Side-chain changes in a minibinder against uterocalin

The target is uterocalin: MNLLLLAMGLILPRRPHALHMGPGDPNFDEKLVKGKWFSVALASNEPKFIAKDTDMKFFIHKIQVTPESLQFHFHRKVRGMCVPTMMTAHKTKKKFQYTVNHSGHKTIFLEKVDPKHFVIFCAHSMKHGKETVVVTLFSRTPTVSPDVMWMFKKYCKTHGIHTSNIVDLTQTDRCLHARH

The starting binder, our first baseline, is: GEEAFRELKRKLEELKEKARRAIKEGAAPYMQVYNEFQALLIEVVEFLDNAGDSEEAKRQSREIRRLFQEIANIFFEKFDREDDNEEFFRRQQQ

In silico complex, binder last:
Amino acid sequence: MNLLLLAMGLILPRRPHALHMGPGDPNFDEKLVKGKWFSVALASNEPKFIAKDTDMKFFIHKIQVTPESLQFHFHRKVRGMCVPTMMTAHKTKKKFQYTVNHSGHKTIFLEKVDPKHFVIFCAHSMKHGKETVVVTLFSRTPTVSPDVMWMFKKYCKTHGIHTSNIVDLTQTDRCLHARH
Amino acid sequence: GEEAFRELKRKLEELKEKARRAIKEGAAPYMQVYNEFQALLIEVVEFLDNAGDSEEAKRQSREIRRLFQEIANIFFEKFDREDDNEEFFRRQQQ
């Protein structure tokens, strides 16, 4: 029964993250993602991450790389305040895949990178039986060219994220005044 | 209310002084104060969420936000110096 339905393709749900391809170069050196970044775009299937006035947005300040982890330093906007927040993503046996120890399971993927210009991370978490996906575009500069923004939007669409769930962060308060 | 404002203001002023000292003393005192800061964020959010719309409540809320942001800025200055953060990151891996 299931094989016949799969063959017809009529009821098989499309998974927005069926395959995580990672960087094009399988030998990409993860240390190259270290240093300062700016959050320039965000996409998610969960409304609370994309709502205009949510406290659920995290704005990257820098990434530190150790032998065992990626350490993300974010600024989080909470009730009008810019709060420093660090998140440690532990390396796994699968290259370009990381885990974060929280009450729910969170897996982070390094999806696409040009270490001098941009990086895309994808985060998956499961809460209350619902999978939440957050895709982030970080840039070495506070803004990106239209080409890079178009690439990100195309990437998100290819992974099943509707255009209405893609947020351009370059015109929002990203706590840039706190980066000194 | 007024009692909650005074108590939270007191906690924030004490934590600010602790943070200024701790960034000079090393990673363990620094991490303790950073953890206190994160815990105090919960109390700050609760105060702000329960504040009324009076002019006095708005003024109190602005003062609490200001004090909390001053402490956050102490940590931002510390995190901007990568060499100064080495012990902090080492402990986070444990």

All structures and changes in binding here are computed, not measured, and reflect how a model judges each variant's interface.

We begin with valine in place of the binder's Tyr34, tryptophan in place of Val45, valine in place of Arg65 and serine in place of Gln93. This variant is expected to bind about as well as the baseline, though in a different pose. Hydrogen bonds to the target backbone at Pro84 and Arg79 disappear, while the tryptophan finds target Phe58, Arg76 and Thr85, perhaps compensating. We keep the baseline.

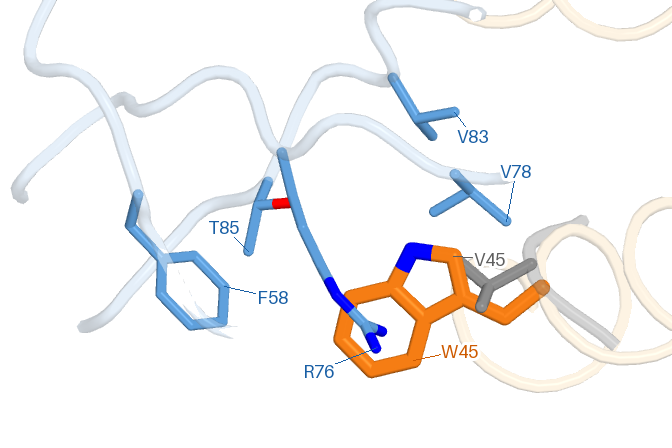
Tryptophan (orange) in place of Val45 (gray) near target Phe58, Arg76 and Thr85 (blue), with the old binder laid onto the new pose. Throughout, dashed lines are the polar contacts of just the one model drawn; the text follows the consensus of the predictions, so the two can differ.

With tryptophan in place of Phe89, predicted binding is essentially unchanged. The larger ring keeps target His73 and adds Gln64, but the binder's Asp80 loses target His180. The gains and losses seem to cancel, and the baseline stands.

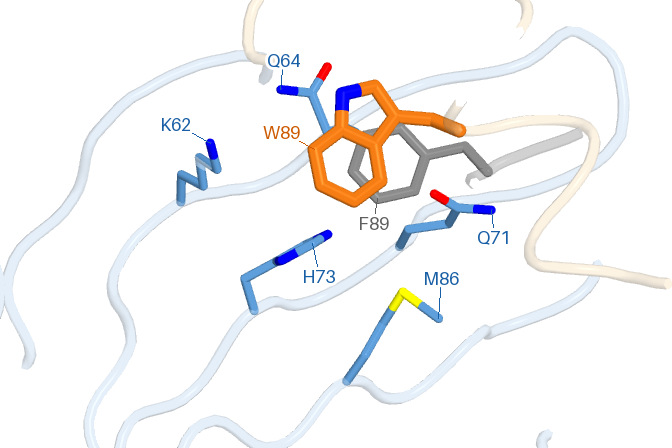
Tryptophan in place of Phe89, with target Gln64, Gln71 and His73.

Next come serine in place of Asp49, tyrosine in place of Phe68 and methionine in place of Gln93. The result is expected to be a weaker binder. Although the tyrosine touches target Val83 as well as Met81, the salt bridge from position 49 to target Arg79 becomes a simple hydrogen bond. Losing that charge pair may be the cost.

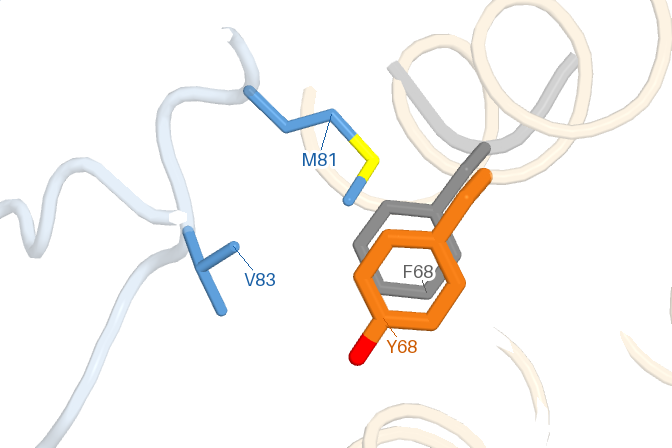
Tyrosine in place of Phe68, with target Met81 and Val83.

Now take glycine in place of Ala72, tyrosine in place of Phe76 and phenylalanine in place of Glu82. This variant is expected to be a stronger binder. The ring at 76 leaves target Cys82, Val83 and Pro84, meets His61, and hydrogen-bonds to the backbone of Arg179 and His180. The other two positions only graze the target, so the new hydroxyl is a tempting explanation, but nothing isolates it. All three changes enter the baseline.

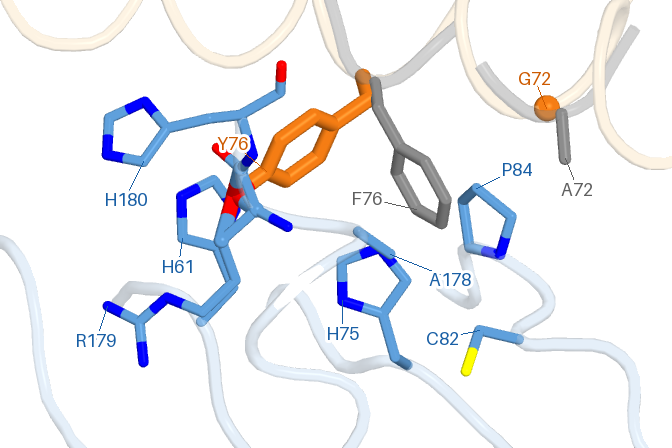
Tyrosine in place of Phe76 and glycine in place of Ala72, with target His61, Pro84, Arg179 and His180.

Valine in place of Leu41, asparagine in place of Asp49, tyrosine in place of Gln69 and glutamate in place of Asp80 are expected to make a much weaker binder. The model cannot place it reliably, so we reason from the old contacts. Valine may fall short of target Val78 and Val83, which leucine reaches, and asparagine has no charge to offer target Arg79.

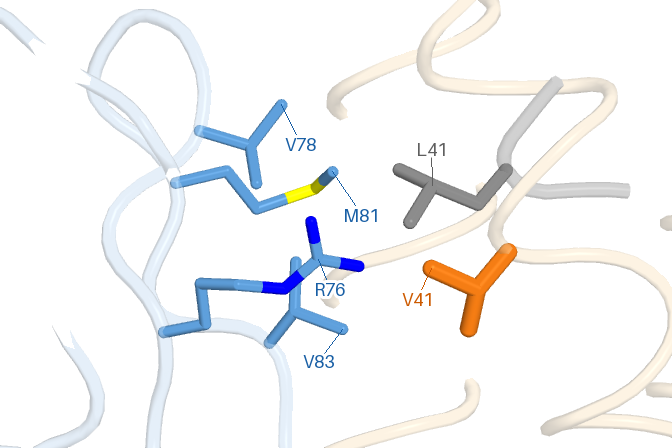
Valine in place of Leu41, with target Val78 and Val83.

Put lysine in place of Val44, and we expect a much weaker binder. The valine rests against target Met81, and with lysine no dependable complex emerges. Burying a charge in this greasy contact is probably too costly.

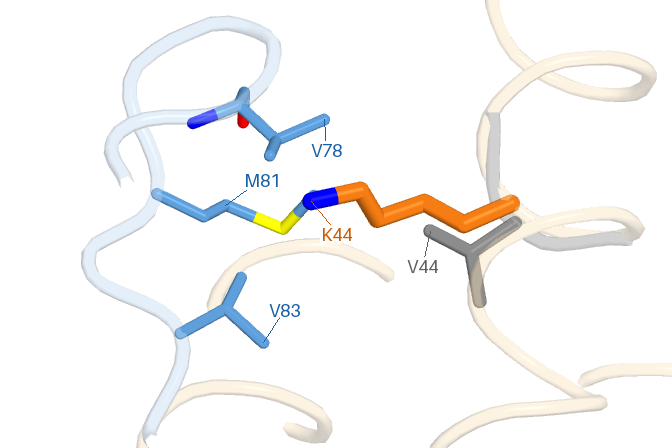
Lysine in place of Val44, laid onto the baseline pose, with target Val78, Met81 and Val83.

Consider phenylalanine in place of Tyr76, tryptophan in place of Phe79, aspartate in place of Phe82 and tryptophan in place of Phe89. Together they are expected to give a stronger binder. Both enlarged rings keep target His73: the one at 79 trades target Met86 for Pro84 and Thr85, while the one at 89 picks up Met86. Broader aromatic packing may outweigh the lost tyrosine hydrogen bonds, though we cannot divide the credit. This becomes the baseline.

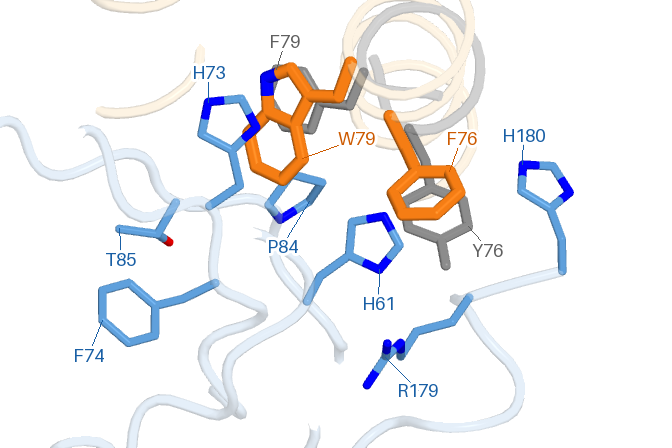
Phenylalanine in place of Tyr76 and tryptophan in place of Phe79, with target His61, His73, Pro84 and Thr85.

A variant with isoleucine in place of Leu41, leucine in place of Asp49, and proline in place of both Phe68 and Glu86 is expected to be a much weaker binder. Its placement is uncertain. It gives up the salt bridge to target Arg79 and the ring covering target Met81 and Val83. Both prolines also fall in helices, which they may disrupt.

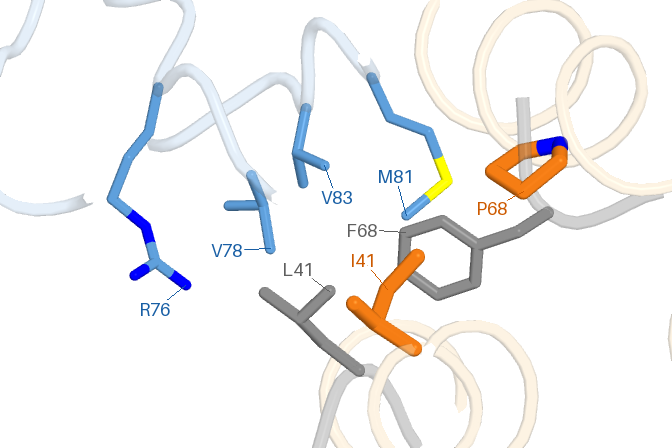
Isoleucine in place of Leu41 and proline in place of Phe68, with target Val78, Met81 and Val83.

We turn to isoleucine in place of Phe37, phenylalanine in place of Leu48, isoleucine in place of Asp80 and phenylalanine in place of Asp83. The prediction is a much weaker binder. Position 37 lets go of target Val83 and Pro84, and the aspartates' salt bridges to target Lys62 vanish. Closer packing from position 48 against target Arg79 and Met81 apparently cannot repay this.

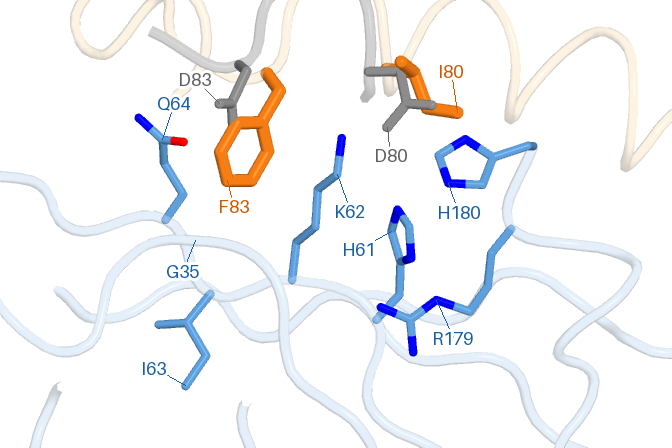
Phenylalanine in place of Asp83 and isoleucine in place of Asp80, with target His61, Lys62 and Gln64.

With isoleucine in place of Tyr34, glycine in place of Asp49 and methionine in place of Phe76, we again expect a much weaker binder. The methionine still reaches target His61 and His75, but position 34 loses its hold on target Met86, and glycine cannot pair with target Arg79. Losing anchors at both ends of the binder's second helix is a plausible cause.

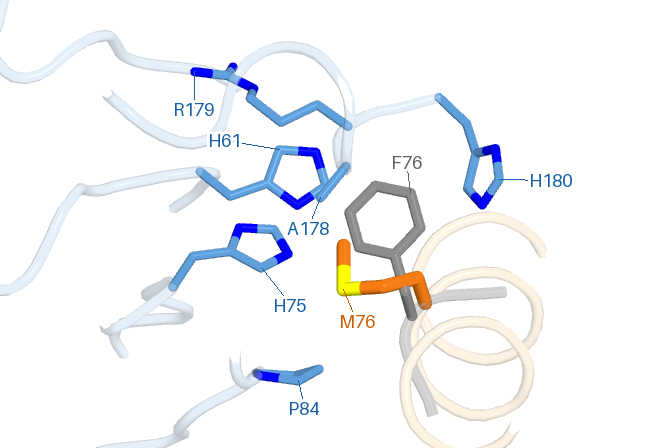
Methionine in place of Phe76, with target His61, His75 and Pro84.

Methionine in place of Leu41, aspartate in place of Val45 and phenylalanine in place of Trp79 are expected to yield a much weaker binder. In the baseline, the leucine meets target Val78 and Val83, the valine meets Arg79, and the tryptophan meets His73, Pro84 and Thr85. Without a trustworthy new structure, the contacts cannot tell us which change matters.

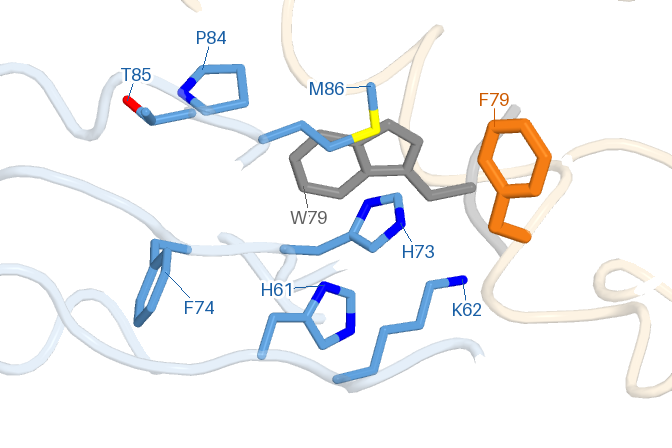
Phenylalanine in place of Trp79, with target His73, Pro84 and Thr85.

Leucine in place of Gly72 is expected to make a much weaker binder. The glycine, in the third helix, just brushes target Pro84, and the leucine variant finds no convincing fit. There is probably too little room for so large a side chain.

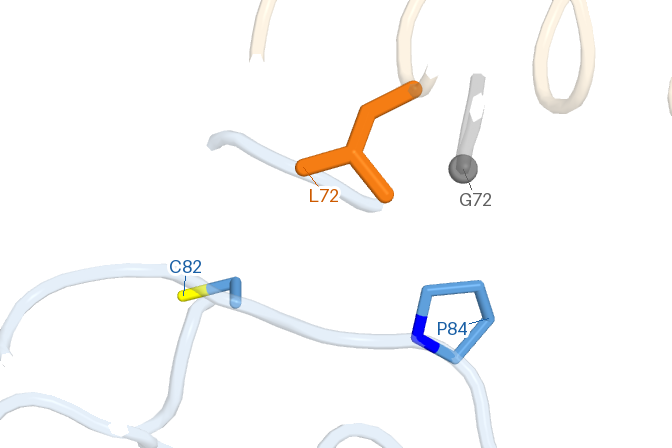
Leucine in place of Gly72, with target Cys82 and Pro84.

Then we have tyrosine in place of Gln38 and methionine in place of both Gly72 and Asp82. This too is expected to be a much weaker binder. Position 38 exchanges its hydrogen bond to the backbone of target Pro84 for one to target Arg76. The methionine at 72 presses on target Val83 and Pro84, while binder Val44 and Arg65 lose target Met81, suggesting that added bulk pries the surfaces apart.

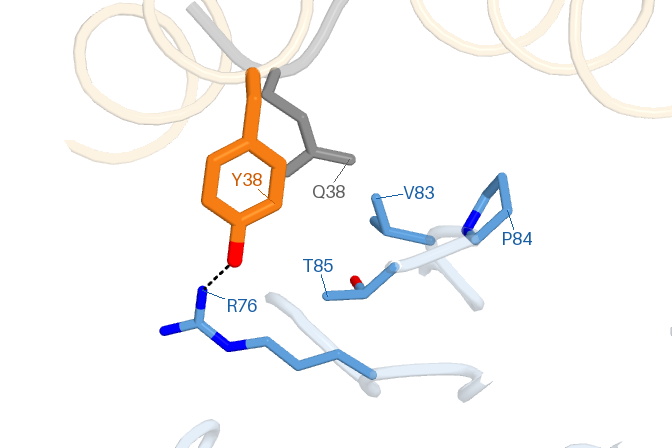
Tyrosine in place of Gln38, with target Arg76, Pro84 and Thr85.

Another variant has tryptophan in place of each of Val45, Arg65 and Asp84, and histidine in place of Trp89. We expect a much weaker binder, and its position on the target is unresolved. The old residues at 45 and 65 both engage target Arg79, and the aspartate pairs with target Lys34. Crowding and lost polar contacts may contribute, although tryptophan at 45 is tolerated in our first variant.

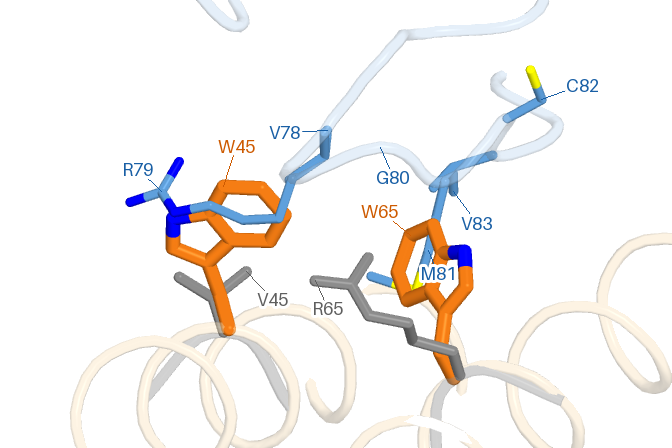
Tryptophan in place of Arg65 and Val45, laid onto the baseline pose, with target Arg79, Gly80 and Met81.

Alanine in place of Gly72 is expected to make a stronger binder. Its methyl group settles against target Pro84, as does binder Phe75, and binder Gln69 regains its hydrogen bond to the backbone of target Cys82. Alanine favors a helix more than glycine does, and seems to fill a space too tight for leucine or methionine. The earlier gain with glycine therefore probably comes from the accompanying changes. We keep the alanine.

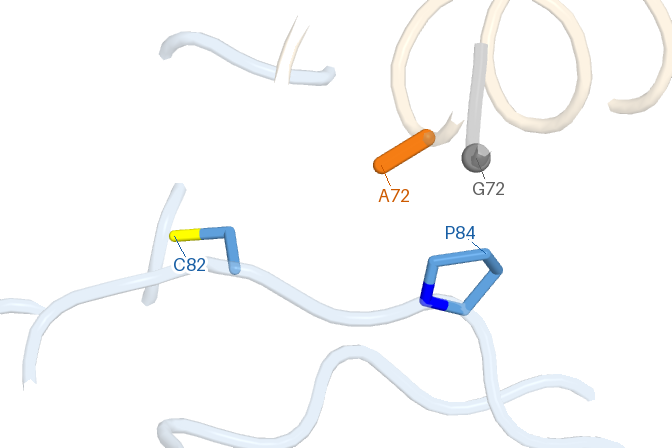
Alanine in place of Gly72, with target Cys82 and Pro84.

That variant is the best of the series, and is expected to be a much stronger binder than the start: GEEAFRELKRKLEELKEKARRAIKEGAAPYMQVYNEFQALLIEVVEFLDNAGDSEEAKRQSREIRRLFQEIANIFFEKWDRDDDNEEFWRRQQQ

It differs from the start only by tryptophan in place of Phe79, aspartate in place of Glu82 and tryptophan in place of Phe89. Of these, only Trp79 is among the main contacts in the final model, though that change is never tested alone.

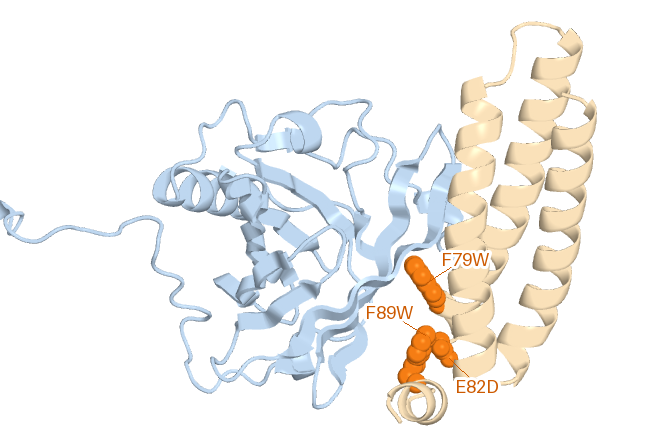
The final complex, with the target pale blue, the binder pale orange and side chains that differ from the start as orange spheres.

So what does uterocalin want? The predictions favor a nonpolar face on the binder's second and third helices, with Phe37, Leu41, Val44, Phe68 and Phe75 covering target Val78, Met81, Val83 and Pro84. They favor a small alanine at 72 against target Pro84, an aromatic ring at 76 beside target His75, and tryptophan at 79 spanning target His73 and Pro84. Around this core, binder Tyr34, Gln38, Arg65 and Gln69 hydrogen-bond to the target backbone, while the acidic Asp49 and Asp80 pair with target Arg79 and Lys36. The clearest things to avoid are lysine at 44 and bulk at 72. Less directly, the combined changes argue against putting prolines in the helices or removing the acids that face the target's positive charges.